# Nanobody variants against a Streptomyces DUF3618 domain-containing protein

Target, the Streptomyces DUF3618 domain-containing protein: MTRKKFKDMQTPEQQHAAQQAHQLREAARSAEAEVQRLTAARRVVREGKAVPDFGPHSDRDRARVDQLQAGARDLRAAADKAERQKPKPKRRWF

Starting nanobody, numbered sequentially along the chain: QVQLQESGGGLVQPGSSLRLSCAASGFPFDDLNMHWVRQAPGKGPEWVSIIYLKSLFKNYATSVKGRFSISRDNPSKTLYLQMNSLRPEDSAVYYCARFDASGSSSSFNDLDFAYRGQGTQVTVSS

The predicted pose of the binder on its target:
Amino acid sequence: MTRKKFKDMQTPEQQHAAQQAHQLREAARSAEAEVQRLTAARRVVREGKAVPDFGPHSDRDRARVDQLQAGARDLRAAADKAERQKPKPKRRWF
Amino acid sequence: QVQLQESGGGLVQPGSSLRLSCAASGFPFDDLNMHWVRQAPGKGPEWVSIIYLKSLFKNYATSVKGRFSISRDNPSKTLYLQMNSLRPEDSAVYYCARFDASGSSSSFNDLDFAYRGQGTQVTVSS
């Protein structure tokens, strides 16, 4: 029997925030998967041994990896902020 | 001076299409990933889409995937959002946005005008 957590305490705003965070993290995972594809190791022979040769394998792919990593980082930061749903809007006094 | 200005919103019927534009100036637009976000009255901000700088890699929120298309034209420093098959739940103010590594001003901050424009209203109603 699965124990209920605090799901019944979520407001509609908290549910929206959780769904938003989930979607942002899924988008980040897509970018990270593309990074994985661009950085996949090749098998090369060096001094008679098969060894991995990790990517990225071109300057263009390196630039793409950098941008995808930055985008994934931004999406995950946004997901974290959404998940830290603040109680009713705090007034900013600064 | 950083400026982002959204346009192209309007009042349309369900099933209609709209194309939003975002004119950018005052920052190295070509070097940044760009986003669309939206906010409906009484709700928190909702991320819509990202487009990556030198890649055609793009991603979308589940609620708009297959209906919306993000694009950019770096020579004119313009970001676009093509919205097809619009639904009443797409009604919101739409903003173009840039995130930065600090995360303080460009990520879904509802008051940080320095990294998003004034927005353009989209209203989908019968």

All structures and binding effects described here were computed, and none was measured.

## Y52->Q and L53->S

In the nanobody's CDR2, Y52 lay against target Q67, L68 and G71, and L53 against Q67. With Y52->Q and L53->S, predicted binding deteriorated from the starting baseline. No reliable pose emerged, and the effects of the two polar replacements could not be separated.

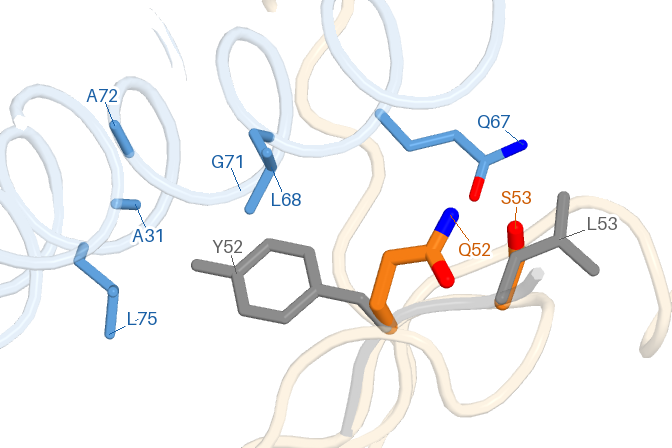
Y52->Q and L53->S overlaid on the earlier pose, with old side chains gray, new ones orange and target residues, including Q67, L68 and G71, blue. Each close-up shows one of several predicted models, with close polar atoms joined by dashes; the text follows the consensus of the predictions, so the two can differ.

## K54->W and F99->K

Binder K54 grazed target R64 and Q67, while F99 in CDR3 rested on target D74 and A78. Binding was modelled for K54->W with F99->K, which hurt it greatly. The pose was uncertain. Replacing a ring with a charge may have cost packing, though the bulky tryptophan could also have contributed.

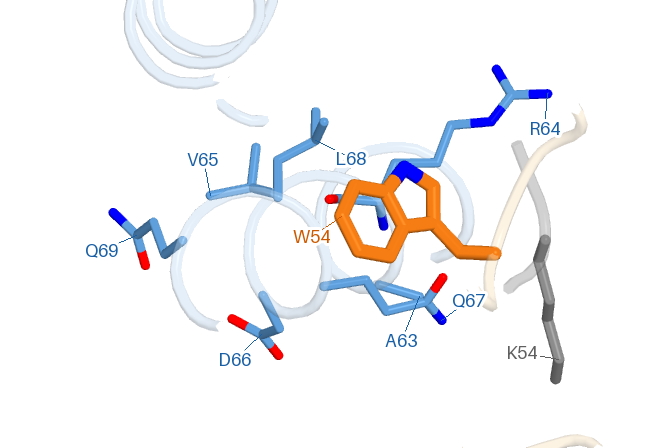
K54->W overlaid on the earlier pose, near target R64 and Q67.

## F57->L

F57->L shrank a CDR2 side chain that touched target S30, A31, E34 and L68. Relative to the baseline, it weakened the predicted association. The mutant could not be placed reliably; leucine probably lacked the broad face needed to bridge two target helices.

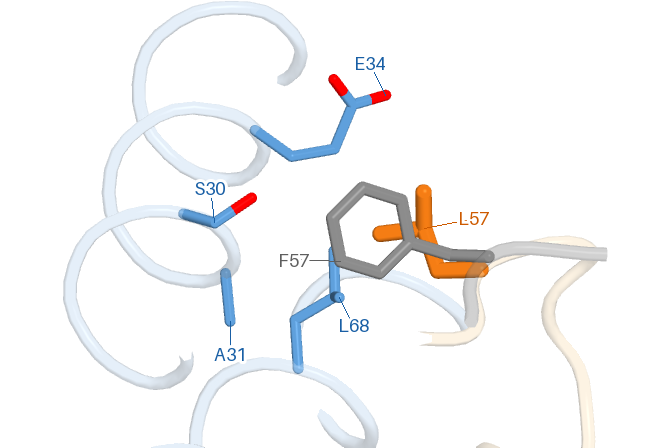
F57->L beside target S30, A31, E34 and L68.

## L53->Y

Binder L53 leaned on target Q67. The L53->Y mutant, modelled with the target, was seemingly a weaker binder. Its contacts were unresolved, but a large ring may have crowded the loop against the helix.

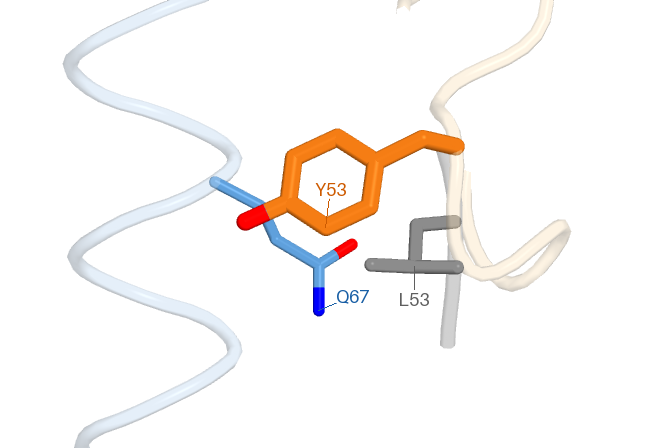
L53->Y beside target Q67.

## Y52->M and F57->I

Y52->M and F57->I replaced two CDR2 rings that shared target L68 among their contacts. For this mutant, predicted binding deteriorated. No dependable pose was found. Losing the ring at 57 was a plausible cause, given the leucine result, but was not isolated here.

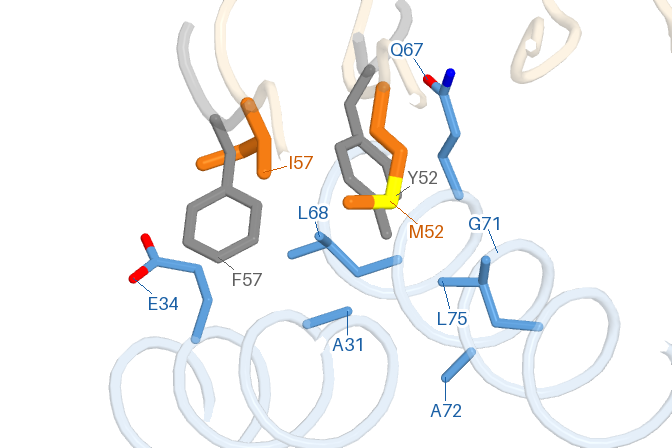
Y52->M and F57->I near target A31, E34, Q67 and L68.

## I50->H and K54->Q

In CDR2, I50 brushed target L75, and K54 brushed target R64 and Q67. Binding was computed for I50->H with K54->Q, which hurt it severely. The complex was poorly defined. Polar histidine may have suited the surface around L75 badly, although either edit could have been responsible.

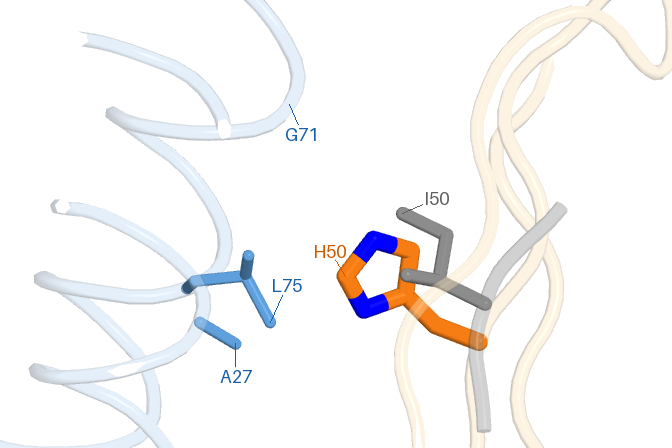
I50->H near target A27, G71 and L75.

## K54->D and F57->Y

K54->D reversed a binder charge near target R64, and F57->Y added a hydroxyl to the ring touching target A31 and L68. Compared with the baseline, the pair weakened the modelled association. Without a trustworthy pose, the cost of burying that hydroxyl remained just one possible explanation.

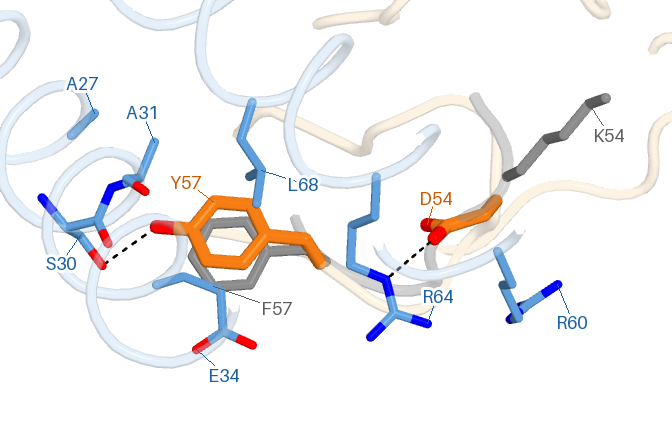
F57->Y and K54->D near target S30, E34, R64 and L68.

## K54->I and F57->I

Binder K54 lightly touched target R64 and Q67, while binder F57 spanned two helices. In the model, the mutant with K54->I and F57->I appeared a far weaker binder. Its placement was unclear; two beta-branched residues may have distorted CDR2 while removing aromatic packing.

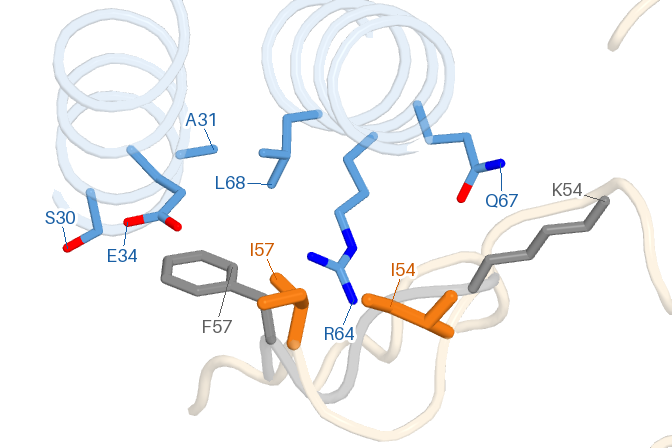
F57->I and K54->I overlaid on the earlier pose, near target A31, R64, Q67 and L68.

## L53->G

L53->G removed the CDR2 side chain that rested on target Q67. For this mutant, predicted binding improved, and it became the baseline. The backbones of binder G53 and D31 now hydrogen-bonded to Q67, and binder N33 and K54 packed against it. Glycine's small size and flexibility probably let the loops settle closer.

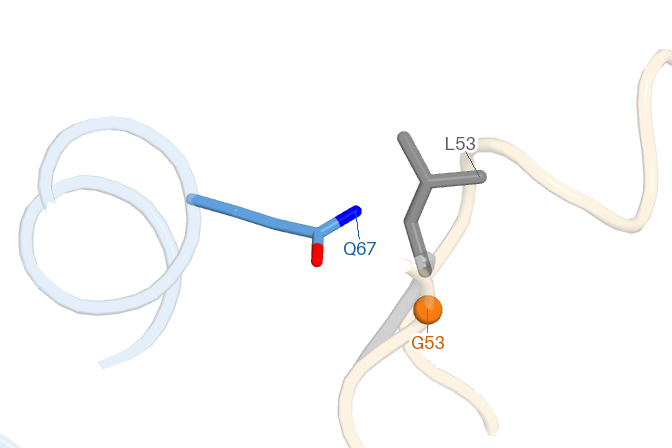
L53->G beside target Q67.

## N33->Y

N33 in CDR1 sat against target Q67. Binding was evaluated for N33->Y, which was predicted to hurt it badly. No credible pose resulted. Tyrosine was probably too large for a site where a small amide lay close to the helix.

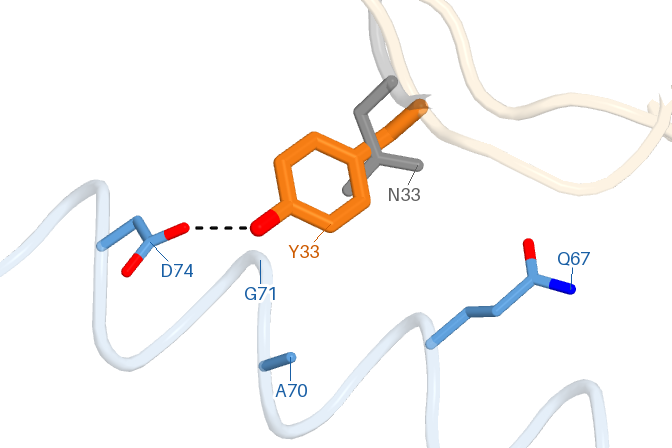
N33->Y near target Q67, A70, G71 and D74.

## D31->E and S107->G

D31 in CDR1 made a backbone hydrogen bond to target Q67, and S107 in CDR3 skimmed target Q85. Relative to the baseline, D31->E with S107->G hardly altered the predicted association, and neither was kept. The pose shifted, binder G107 grazed target K81, and binder N33 lost its Q67 packing. E31 retained the hydrogen bond, presumably because it required no particular side chain.

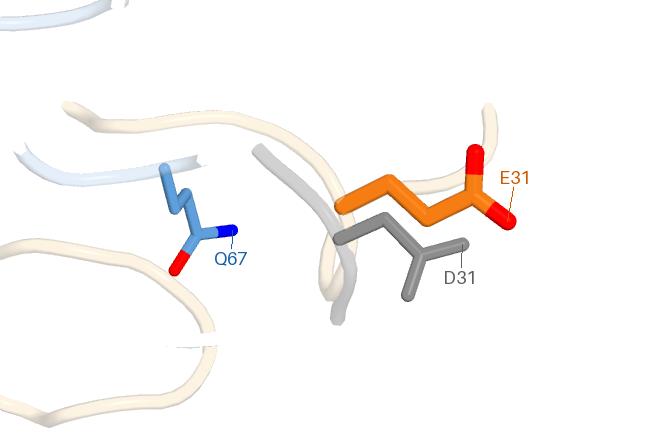
D31->E beside target Q67.

## S55->W and F99->Q

Binder S55 contacted target R64, and binder F99 lay along the helix bearing target A78. Modelled in complex, the mutant with S55->W and F99->Q seemed a much weaker binder. Its pose was unresolved. Crowding in CDR2, lost ring packing in CDR3, or both could have explained this.

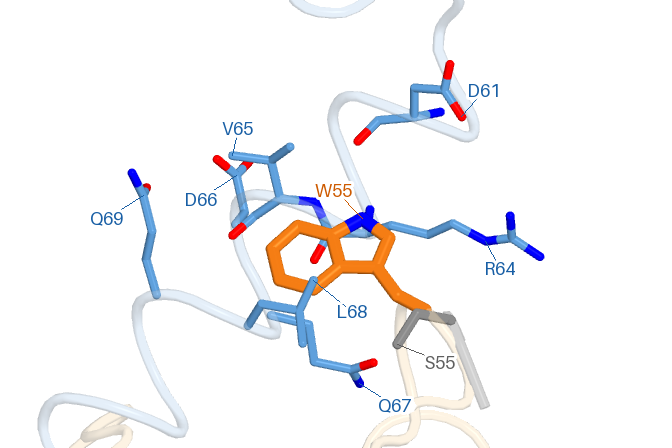
S55->W overlaid on the earlier pose, near target R64, Q67 and L68.

## L32->Y and F108->D

L32 in CDR1 and F108 in CDR3 made only glancing contact with target Q67 and L24, respectively. With L32->Y and F108->D, predicted binding improved, and both joined G53 in the baseline.

Y32 still only grazed Q67, and D108 had no consistent partner. Elsewhere, binder D30 gained a backbone hydrogen bond to Q67, binder H35 and F113 packed against target L75 and A78 respectively, and binder N33 lost its Q67 packing. The edited residues' own contacts did not explain the gain, suggesting an indirect effect on loop shape.

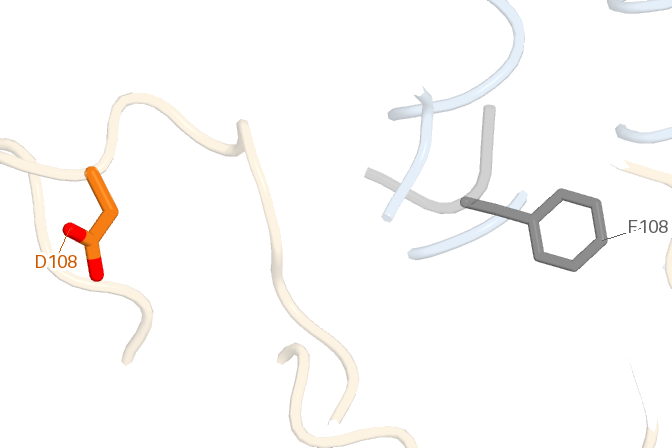
F108->D, with the old binder overlaid on the new pose and no target residue close enough to draw.

## F57->K

Binder F57 lay against target S30, E34 and L68. Binding was modelled for F57->K, which hurt it sharply. No reliable contacts could be assigned. Despite the nearby acidic E34, a flexible, charged chain apparently could not stand in for the hydrophobic ring.

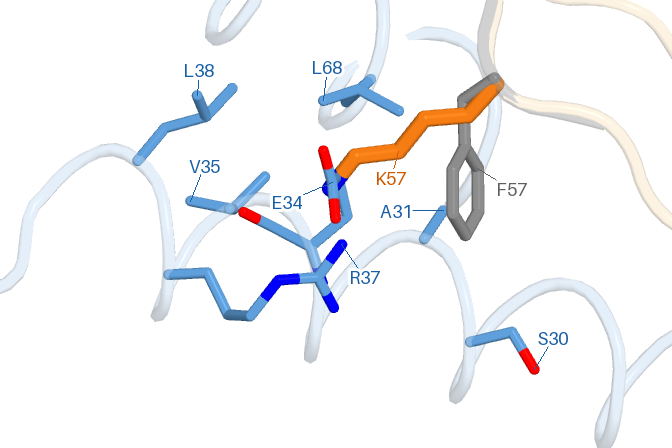
F57->K overlaid on the earlier pose, near target S30, A31, E34 and L68.

## F99->R and A101->N

In CDR3, F99 rested on target A78, and A101 brushed target D74 and A77. Against the baseline, F99->R with A101->N greatly weakened the computed association. The pose was uncertain. This alanine-rich surface probably preferred a hydrophobic partner, although F99 was never edited alone.

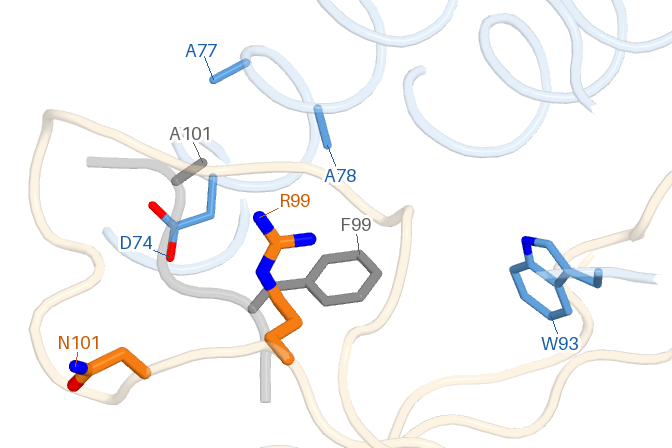
F99->R and A101->N near target D74, A77, A78 and W93.

## D31->N and Y52->M

Binder D31 hydrogen-bonded to target Q67 through its backbone, and binder Y52 touched target Q67, L68 and G71. With D31->N and Y52->M, predicted binding deteriorated steeply. N31 kept the bond, but M52 packed only against L68 and G71, and binder F57 lost target E34. Methionine may have unsettled CDR2, though these modest changes did not fully explain the drop.

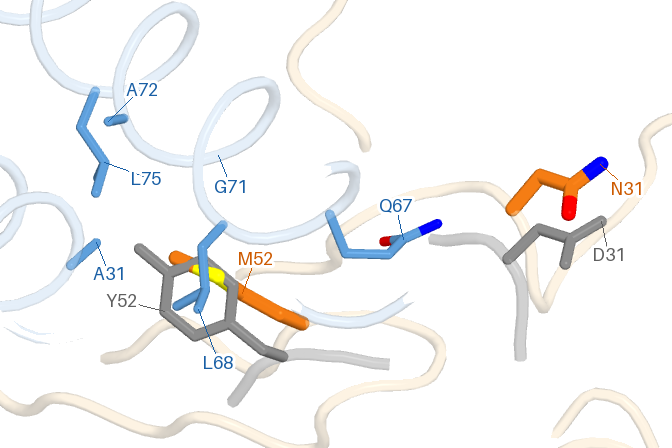
Y52->M and D31->N near target Q67, L68 and G71.

## S55->D and D112->Y

Binder S55 sat against target R64, and D112 in CDR3 just reached target K81. Binding was computed for S55->D with D112->Y, which neither clearly helped nor hurt, so the baseline stayed. In a shifted pose, Y112 packed against target L24 and A78, while D55 had no stable contact and binder F113 lost target A78 and K81. Gains and losses probably cancelled.

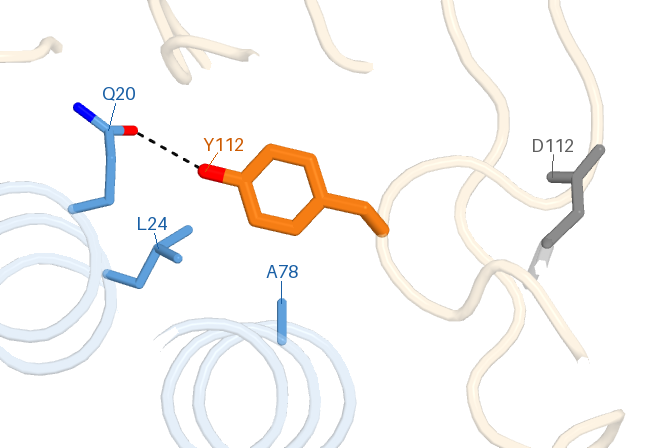
D112->Y near target Q20, L24 and A78, with the old binder overlaid on the new pose.

## Y52->A and N109->L

Binder Y52 covered target Q67, L68 and G71, whereas N109 in CDR3 had no lasting contact. Relative to the baseline, Y52->A with N109->L strengthened the predicted association, and both were kept.

A52 touched Q67, L109 skimmed target Q85, and the pose shifted. Binder D30, D31 and N33 lost their hydrogen bonds to Q67, but N33 now bonded to the backbone of target A70 and to target D74, against which it also packed. The smaller alanine may have allowed this reseating, although neither edit was tested alone.

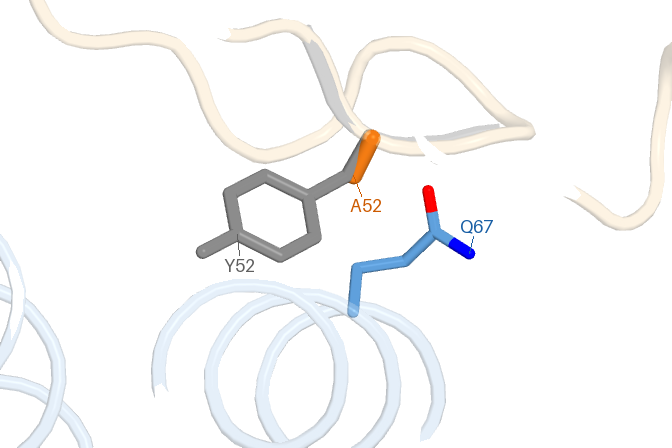
Y52->A beside target Q67, with the old binder overlaid on the new pose.

## L32->Y, Y52->A, L53->G, F108->D and N109->L together

The best design carried these five edits, had a confidently modelled interface and was predicted to bind far better than the start.

Its sequence: QVQLQESGGGLVQPGSSLRLSCAASGFPFDDYNMHWVRQAPGKGPEWVSIIAGKSLFKNYATSVKGRFSISRDNPSKTLYLQMNSLRPEDSAVYYCARFDASGSSSSDLDLDFAYRGQGTQVTVSS

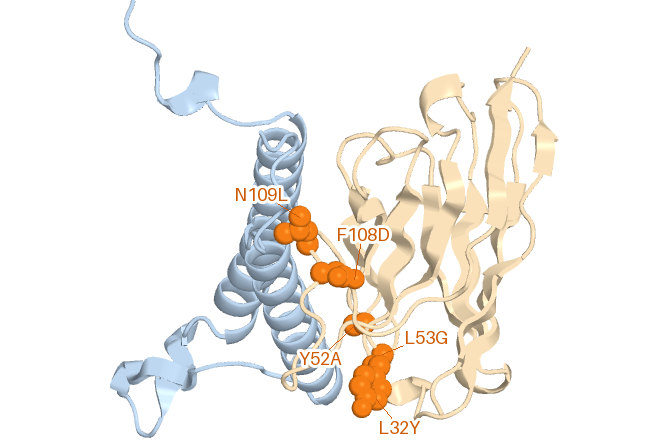
The whole final complex, with the target pale blue, the binder pale orange and side chains that differ from the start as orange spheres.

The predictions favored hydrophobic side chains against the target's alanine- and leucine-rich helices. Phenylalanine at binder position 57 had the clearest support, and finally covered target A31, L68, G71 and L75. Binder F99, supported only by paired edits, covered target D74, A77, A78 and K81. Binder I50 and F113 extended this surface, as did the unedited framework W47 on target Q23, L24, A27 and L75.

They also favored a compact CDR2, with glycine at 53 and, in that setting and alongside L109, alanine at 52. The backbone of binder residues 53 to 55 then hydrogen-bonded to target Q67, while the polar binder N33 and H35 bonded to target D74. The models argued against tyrosine-sized bulk at binder positions 33 and 53 and against replacing F57. Less certainly, they disfavored methionine at 52, replacement of K54, and polar or charged residues at 50 and 99.